# Designing a nanobody against a Roseobacteraceae monooxygenase

How does a protein grip a surface where acids, bases and small nonpolar groups lie side by side? This site on a Roseobacteraceae monooxygenase has an acidic helical stretch, another bearing arginines, and a neighbouring loop. Covering polar groups strips away their water, so a binder must offer partners in return.

Target sequence: MITEIVTFKVPRTMPREAVLEAFEDSAAAWRAHPKLRRKAYLFDAEAGIAGGVYSWDSIADAKAAHGEDFLARVERVFGSRPTFQYFETPLIVENARDAG

Starting nanobody: EVQLVESGGGLVQPGRSLTLSCAASGFTVSRGAVGWYRQAPGKQRELVAAIYREKIEYADSVKGRFTISRDNAKNSIYLQMNSLRPEDTALYYCAKLVFRQGGNPWKAVPDYWGQGTQVTVSS

The predicted pose of the binder on its target:
Amino acid sequence: MITEIVTFKVPRTMPREAVLEAFEDSAAAWRAHPKLRRKAYLFDAEAGIAGGVYSWDSIADAKAAHGEDFLARVERVFGSRPTFQYFETPLIVENARDAG
Amino acid sequence: EVQLVESGGGLVQPGRSLTLSCAASGFTVSRGAVGWYRQAPGKQRELVAAIYREKIEYADSVKGRFTISRDNAKNSIYLQMNSLRPEDTALYYCAKLVFRQGGNPWKAVPDYWGQGTQVTVSS
């Protein structure tokens, strides 16, 4: 299990609703992705930072999903270049009460 | 997923009219910013018409001849092209736009676009 953290800058002039719309527009492809286990979208409007936390079986799967087309879209839509961090994920805790 | 499928291109004589259609899915055209781009051979892609809510903008080269519209019930976008000229020959793309600033559709950038439909105006 691999956790991938992707972050990139968002223009300060970009309205929150436009950022969230861009997230929702991309979500269908991620829901259908055959290798992705989970994605959480990230947004810090005050810092002007967005991104995602992805769960994969392997780094190879993560890098294949975040190739040239992904980089080009982030630059086109948000005007920045993402950074990537990869972590082995030896343990996951999921609490049932967080869902209730 | 966001998808855009253009149709309605073809070969037409100068001075004639043509209507392009764009079927959109994965988003609601009434809420989004949408537009038409064209790319002529050897040229850069240019925005020719854009619409967001009540705001509509056109490139100067097509103003008065082209009309962008949408049909919310069919989730579709149209480009009515009148008084066609040979210089209008291009591959036309429908696009979903995104704002980096404000709500001015002319300042938006394309996020998703279709395969395009060819319009050829014979001289």

All structures and binding effects here come from computation, not from measurement. Residues are numbered sequentially along each chain rather than by an antibody scheme. Every mutation is in the binder, and each candidate is built from and compared with the incumbent, the best design so far.

## The CDR3 and CDR2 loops

Q: Binder Val98, in CDR3, rests against target Val77. What does changing valine 98 to aspartate do to affinity?

A: Predicted affinity decreases, and no reliable pose emerges. Burying a charge against a nonpolar side chain is probably costly.

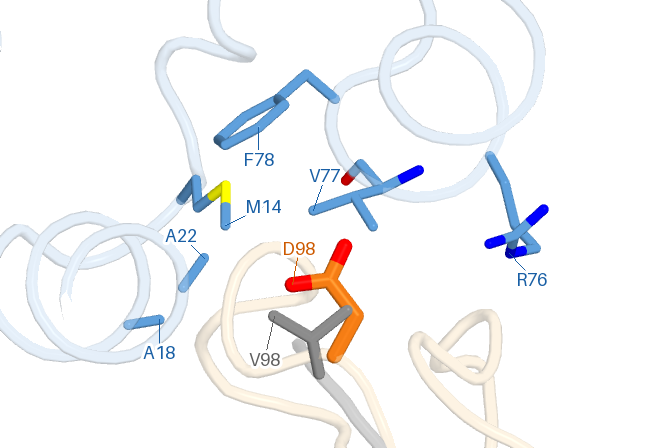
Valine 98 to aspartate, overlaid on the earlier pose, with the old side chain gray, the new one orange and target residues, including Ala18 and Val77, blue. In every panel, a dashed line is a polar contact in that particular model; a bond that most other predictions lack is treated as absent in the text.

Q: Binder Arg53, in CDR2, has no lasting target contact. Does binding get better or worse with arginine 53 to lysine?

A: Most likely neither, by prediction, so the incumbent stays. Lysine keeps the charge and also finds no steady partner.

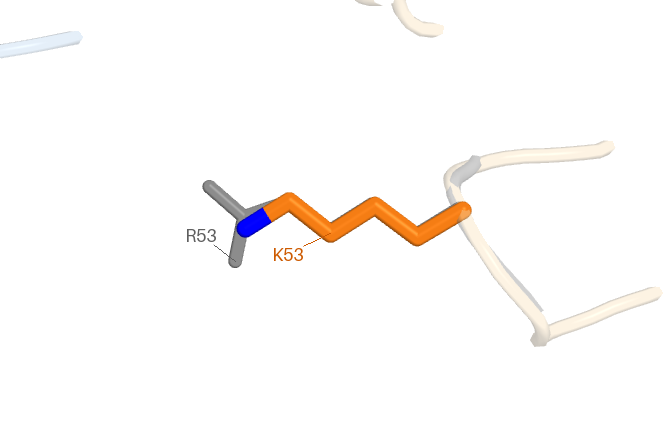
Arginine 53 to lysine, with no target residue near enough to draw.

Q: Binder Arg100, in CDR3, touches target Pro11. Its backbone hydrogen-bonds to target Thr13 and Met14, and its side chain to the backbone of target Glu75 and Arg76. Would arginine 100 to tryptophan keep, gain or lose binding?

A: It is expected to lose binding, and its placement is uncertain. Tryptophan probably cannot reproduce arginine's spread of hydrogen bond donors.

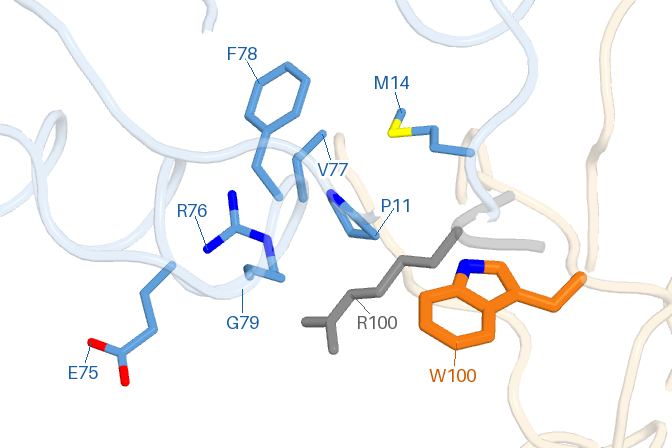
Arginine 100 to tryptophan, overlaid on the earlier pose near target Pro11, Met14, Glu75 and Arg76.

## CDR3 along the target's loop

Q: Binder Phe99 grazes target Met14, Pro15 and Ala18. How does phenylalanine 99 to methionine affect affinity?

A: Computed affinity increases, making this the incumbent. Met99 grazes the same residues, while binder Arg53 gains a salt bridge to target Glu17 and binder Arg100 leaves target Pro11. The benefit may be indirect.

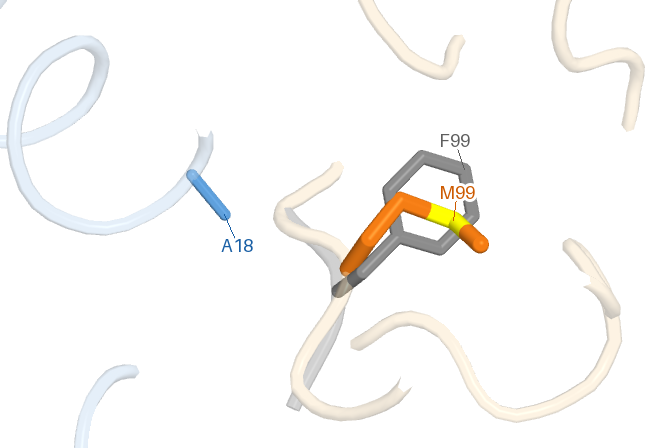
Phenylalanine 99 to methionine, beside target Ala18.

Q: Binder Met99 has those light contacts, Gln101 lies against target Thr13, and binder Ala33 (in CDR1) and Gly103 have no steady partners. Is binding stronger or weaker with alanine 33 to valine, methionine 99 to phenylalanine, glutamine 101 to asparagine and glycine 103 to tyrosine together?

A: Stronger, the prediction says, and all four carry forward. Tyr103 lies on target Pro15 and hydrogen-bonds to target Glu17, which loses its bridge to binder Arg53. The restored Phe99 also presses on that proline, Asn101 skims target Thr13, and Val33 stays out of steady contact.

Binder Val98 now reaches target Ala18, and binder Gly102 pairs backbones with target Thr13. A closer fit along the loop plausibly helps, but no single mutation can take the credit.

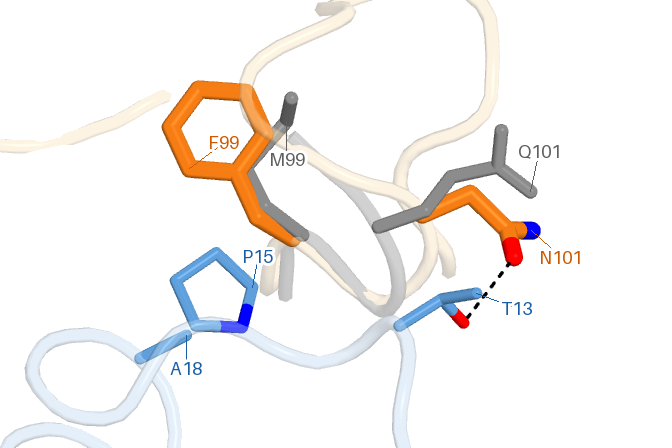
Methionine 99 to phenylalanine and glutamine 101 to asparagine, with target Thr13, Pro15 and Ala18.

## The flanks of CDR3 and the target's helices

Q: Binder Val109 only brushes target Arg76 and Val77. Should valine 109 to leucine keep, gain or lose binding?

A: A large loss is predicted, with no dependable pose. Such faint contacts do not explain it, though valine may help shape CDR3.

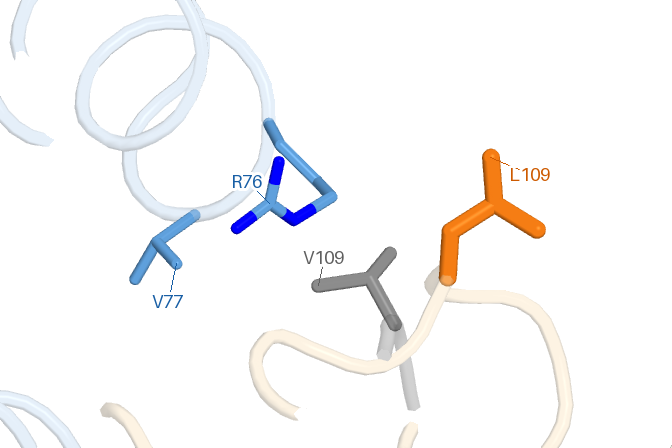
Valine 109 to leucine, overlaid on the earlier pose beside target Arg76 and Val77.

Q: Binder Lys96 forms salt bridges with target Glu21 and Asp25. What is the effect of lysine 96 to glutamine?

A: Modelled affinity falls sharply, and the binder cannot be placed with confidence. The likely reason is that a neutral amide cannot balance these acids.

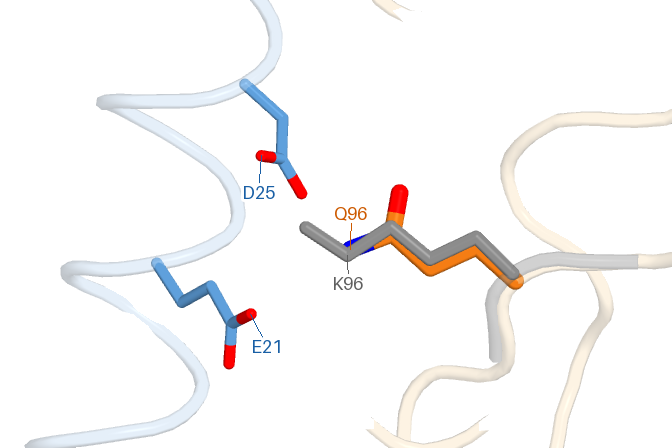
Lysine 96 to glutamine, overlaid on the earlier pose beside target Glu21 and Asp25.

## The middle of CDR3

Q: Binder Asn101 skims target Thr13. Does binding improve or worsen with asparagine 101 to glycine?

A: It is predicted to worsen. Gly101 keeps the same faint contact, so the cause may lie in glycine's extra flexibility.

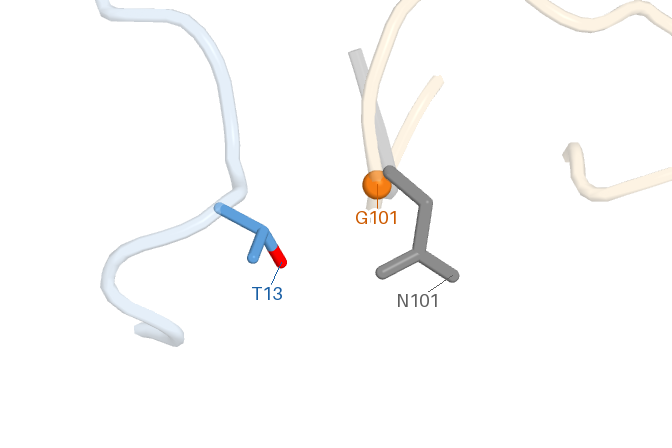
Asparagine 101 to glycine, beside target Thr13.

Q: Binder Pro105 makes no steady contact with the target. Would you expect proline 105 to leucine to keep, gain or lose binding?

A: It gains predicted binding and becomes the incumbent. Leu105 has no steady contact either, but binder Arg100 now meets target Phe78. Removing proline's backbone constraint may let CDR3 settle differently.

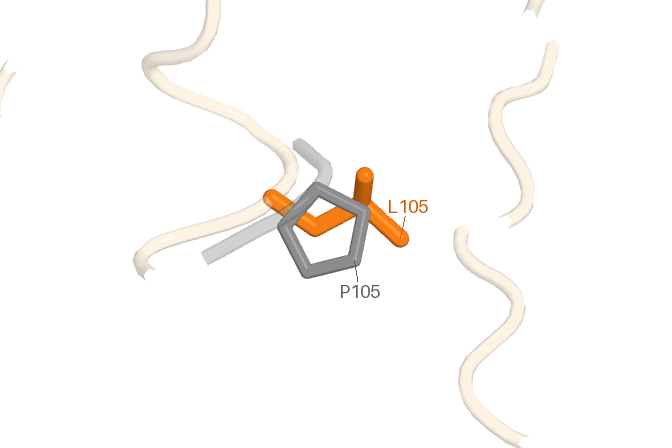
Proline 105 to leucine, with no target residue within drawing range.

Q: Binder Phe99 presses on target Pro15. What happens to affinity on changing phenylalanine 99 to leucine?

A: Computed affinity decreases, although Leu99 still meets the proline. Binder Lys96 and Tyr103 add packing against target Glu21 and Glu17, respectively, and binder Asp111 bridges to target Arg76. However, binder Val98 loses target Ala18, and binder Arg100 loses target Pro11 and Phe78. Since methionine did well here earlier, shape or reach probably matters more than aromaticity.

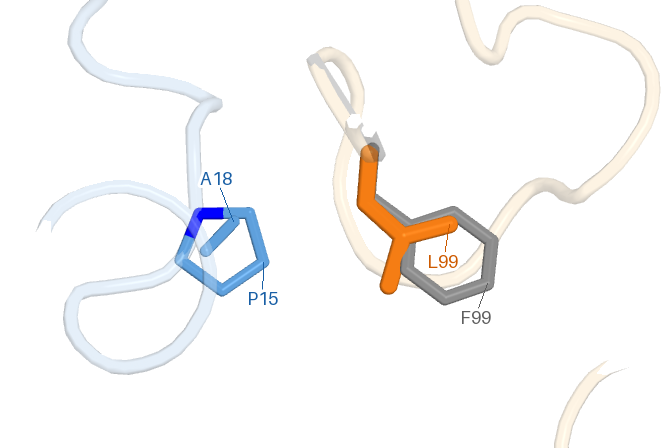
Phenylalanine 99 to leucine, with target Pro15 and Ala18.

## Around the acidic helix

Q: Binder Lys96 pairs with target Glu21 and Asp25. Does binding get worse or better with lysine 96 to asparagine?

A: Far worse, by prediction. Asn96 hydrogen-bonds to target Asp25, probably a poor substitute for salt bridges. Binder Arg100 also loses its backbone bond to target Met14 and its contact with Phe78, and binder Tyr112 its bond to the backbone of target Asp25.

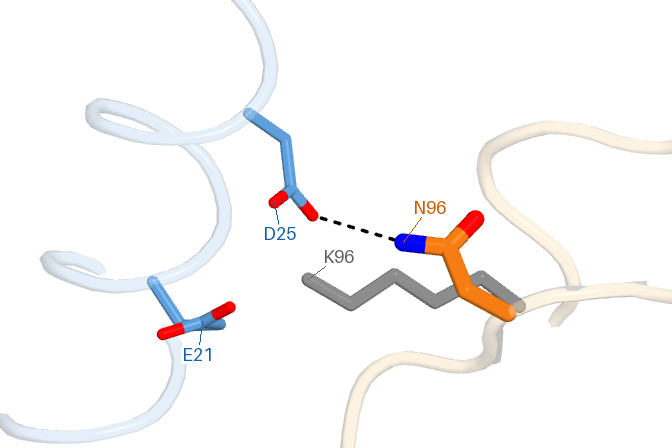
Lysine 96 to asparagine, with target Glu21 and Asp25.

Q: Binder Val98 sits against target Ala18 and Val77. Will valine 98 to isoleucine keep, gain or lose binding?

A: It is expected to keep it, and the incumbent stays. Ile98 retains target Ala18 and trades Val77 for Glu21 and Ala22, while binder Arg100 adds packing on target Met14. The exchanges seem to cancel.

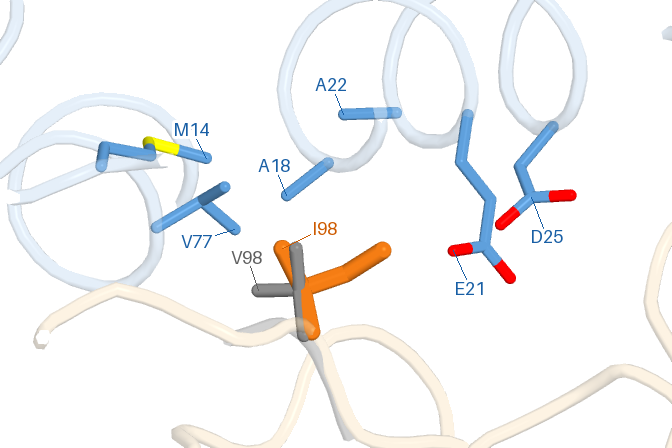
Valine 98 to isoleucine, among target Ala18, Glu21, Ala22 and Val77.

Q: In the binder, Gly32 of CDR1 grazes target Glu21, Gly102 bonds to target Thr13, Tyr103 engages target Pro15 and Glu17, and Tyr112 holds target Asp25. How does affinity respond to glycine 32 to alanine, glycine 102 to serine, tyrosine 103 to valine and tyrosine 112 to tryptophan together?

A: Predicted affinity drops steeply, leaving no trustworthy pose. Crowding or lost hydrogen bonds could be responsible, but the mutations cannot be judged separately.

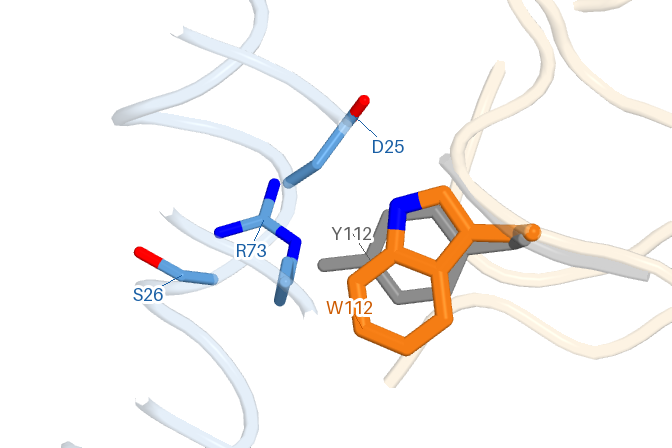
Tyrosine 112 to tryptophan, with target Asp25, Ser26 and Arg73.

Q: Binder Lys96 bridges target Glu21 and Asp25. Does the hold on the target strengthen or weaken with lysine 96 to histidine?

A: It is predicted to weaken greatly, with no settled pose. Histidine is shorter and mostly uncharged, so, like the amides, it probably leaves the acids uncompensated.

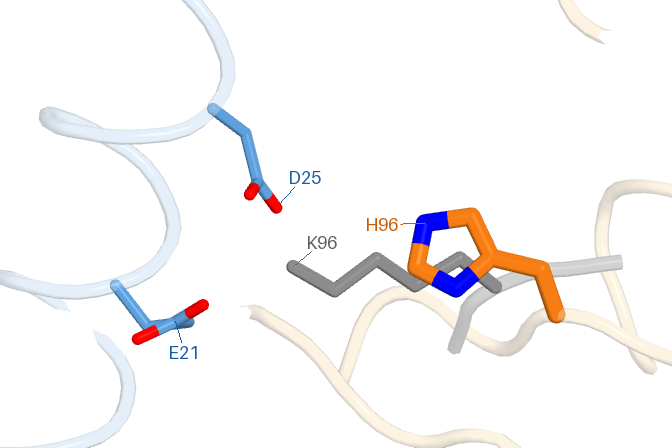
Lysine 96 to histidine, with target Glu21 and Asp25.

## Across CDR3, from base to middle

Q: Binder Asp111 lies near the like charge of target Asp25, but bridges to target Arg73, bonds through its backbone to Arg76 and touches Val77. Binder Asn101 and Gly102 meet target Thr13, and binder Tyr112 holds target Asp25. Is binding kept, gained or lost with asparagine 101 to isoleucine, glycine 102 to threonine, aspartate 111 to serine and tyrosine 112 to phenylalanine?

A: A heavy loss is expected, and no convincing pose appears. Losing the salt bridge, the tyrosine hydroxyl or glycine's backbone freedom could each contribute.

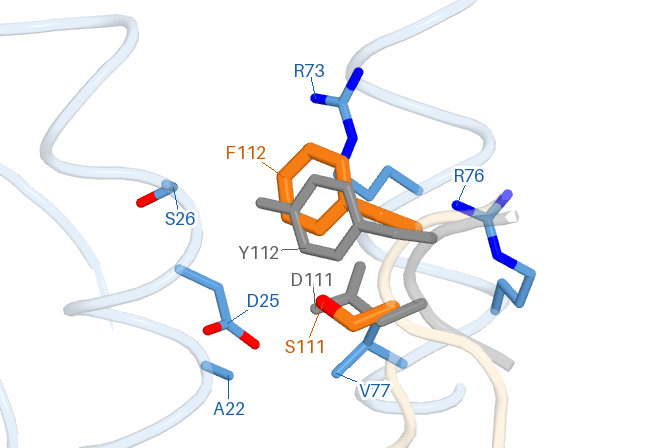
Aspartate 111 to serine and tyrosine 112 to phenylalanine, near target Asp25, Arg73, Arg76 and Val77.

Q: Binder Tyr112 rests on target Asp25 and hydrogen-bonds to its backbone. What does tyrosine 112 to arginine do to affinity?

A: Modelled affinity decreases. Arg112 loses those contacts and lands near target Arg73, which probably repels it.

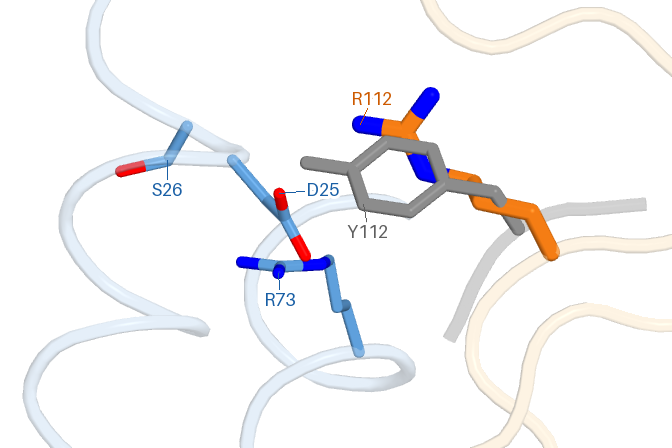
Tyrosine 112 to arginine, with target Asp25, Ser26 and Arg73.

Q: Binder Asn101 lightly touches target Thr13. Is asparagine 101 to tyrosine better or worse for binding?

A: Neither, as predicted here, so asparagine stays. Tyr101 touches just as lightly, and binder Arg100 loses target Phe78. The ring apparently finds little to engage.

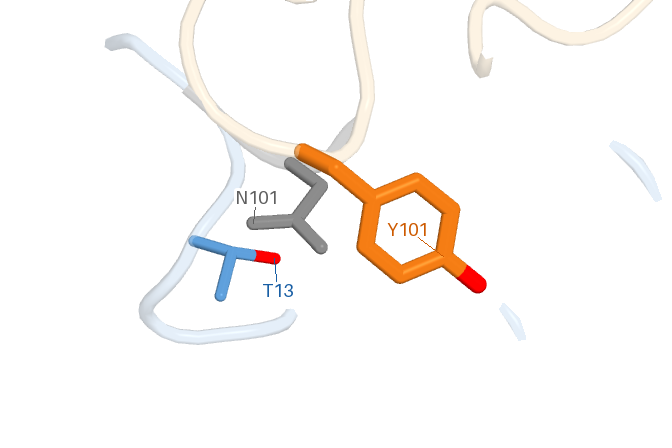
Asparagine 101 to tyrosine, beside target Thr13.

Q: In this incumbent, Arg100 lies against target Pro11 and Phe78 and hydrogen-bonds to target Thr13, Met14 and Arg76. Would arginine 100 to tryptophan keep, gain or lose binding in this setting?

A: A large loss is predicted. Trp100 keeps the contacts with target Pro11, Thr13 and Met14, but loses Phe78 and bonds to the backbone of Val77 instead of Arg76. Binder Asp111 gains a bridge to target Arg76, while binder Tyr112 loses its bond to target Asp25. The rigid ring may shift the wider interface.

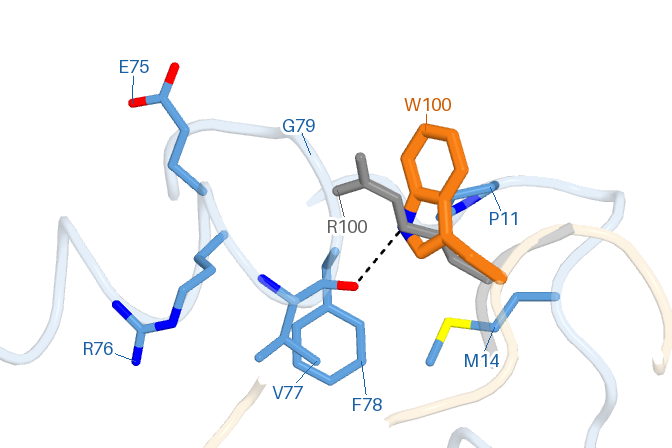
Arginine 100 to tryptophan, among target Pro11, Met14, Arg76, Val77 and Phe78.

## The whole interface

The best design is the candidate that introduced proline 105 to leucine. It also carries alanine 33 to valine, glutamine 101 to asparagine and glycine 103 to tyrosine. Its predicted binding is far better than the starting nanobody's, and its interface is modelled with confidence.

Final sequence: EVQLVESGGGLVQPGRSLTLSCAASGFTVSRGVVGWYRQAPGKQRELVAAIYREKIEYADSVKGRFTISRDNAKNSIYLQMNSLRPEDTALYYCAKLVFRNGYNLWKAVPDYWGQGTQVTVSS

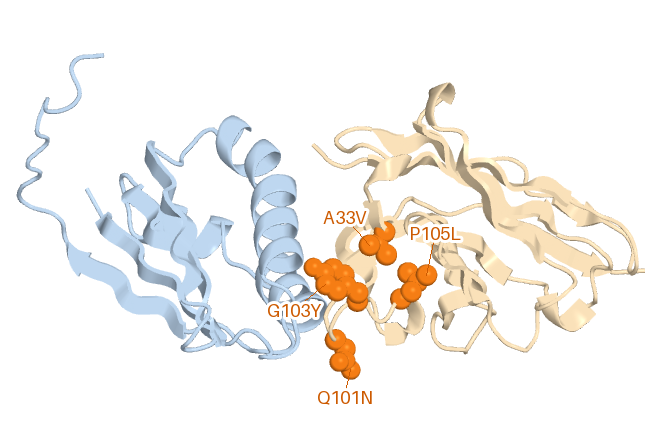
The final complex, with the target pale blue, the binder pale orange and side chains that differ from the start as orange spheres.

What, then, does this target want? The predictions favor an interface carried by CDR3, with a long, positive Lys96 facing target Glu21 and Asp25, and Arg100 spanning from the target's loop to the backbone of its Arg76. They favor valine or isoleucine at binder position 98, and phenylalanine at 99, where methionine also served in an earlier setting. Val109 and Leu105 are preferred despite little direct contact.

The best model also uses binder Tyr112 against target Asp25, binder Gly102 and Tyr103 along the target's loop, and an acidic Asp111 opposite target Arg73, though the latter three are never mutated alone. In the binder, the predictions argue against removing the charge at 96 and against aspartate at 98, leucine at 99 or 109, tryptophan at 100, glycine at 101 and arginine at 112.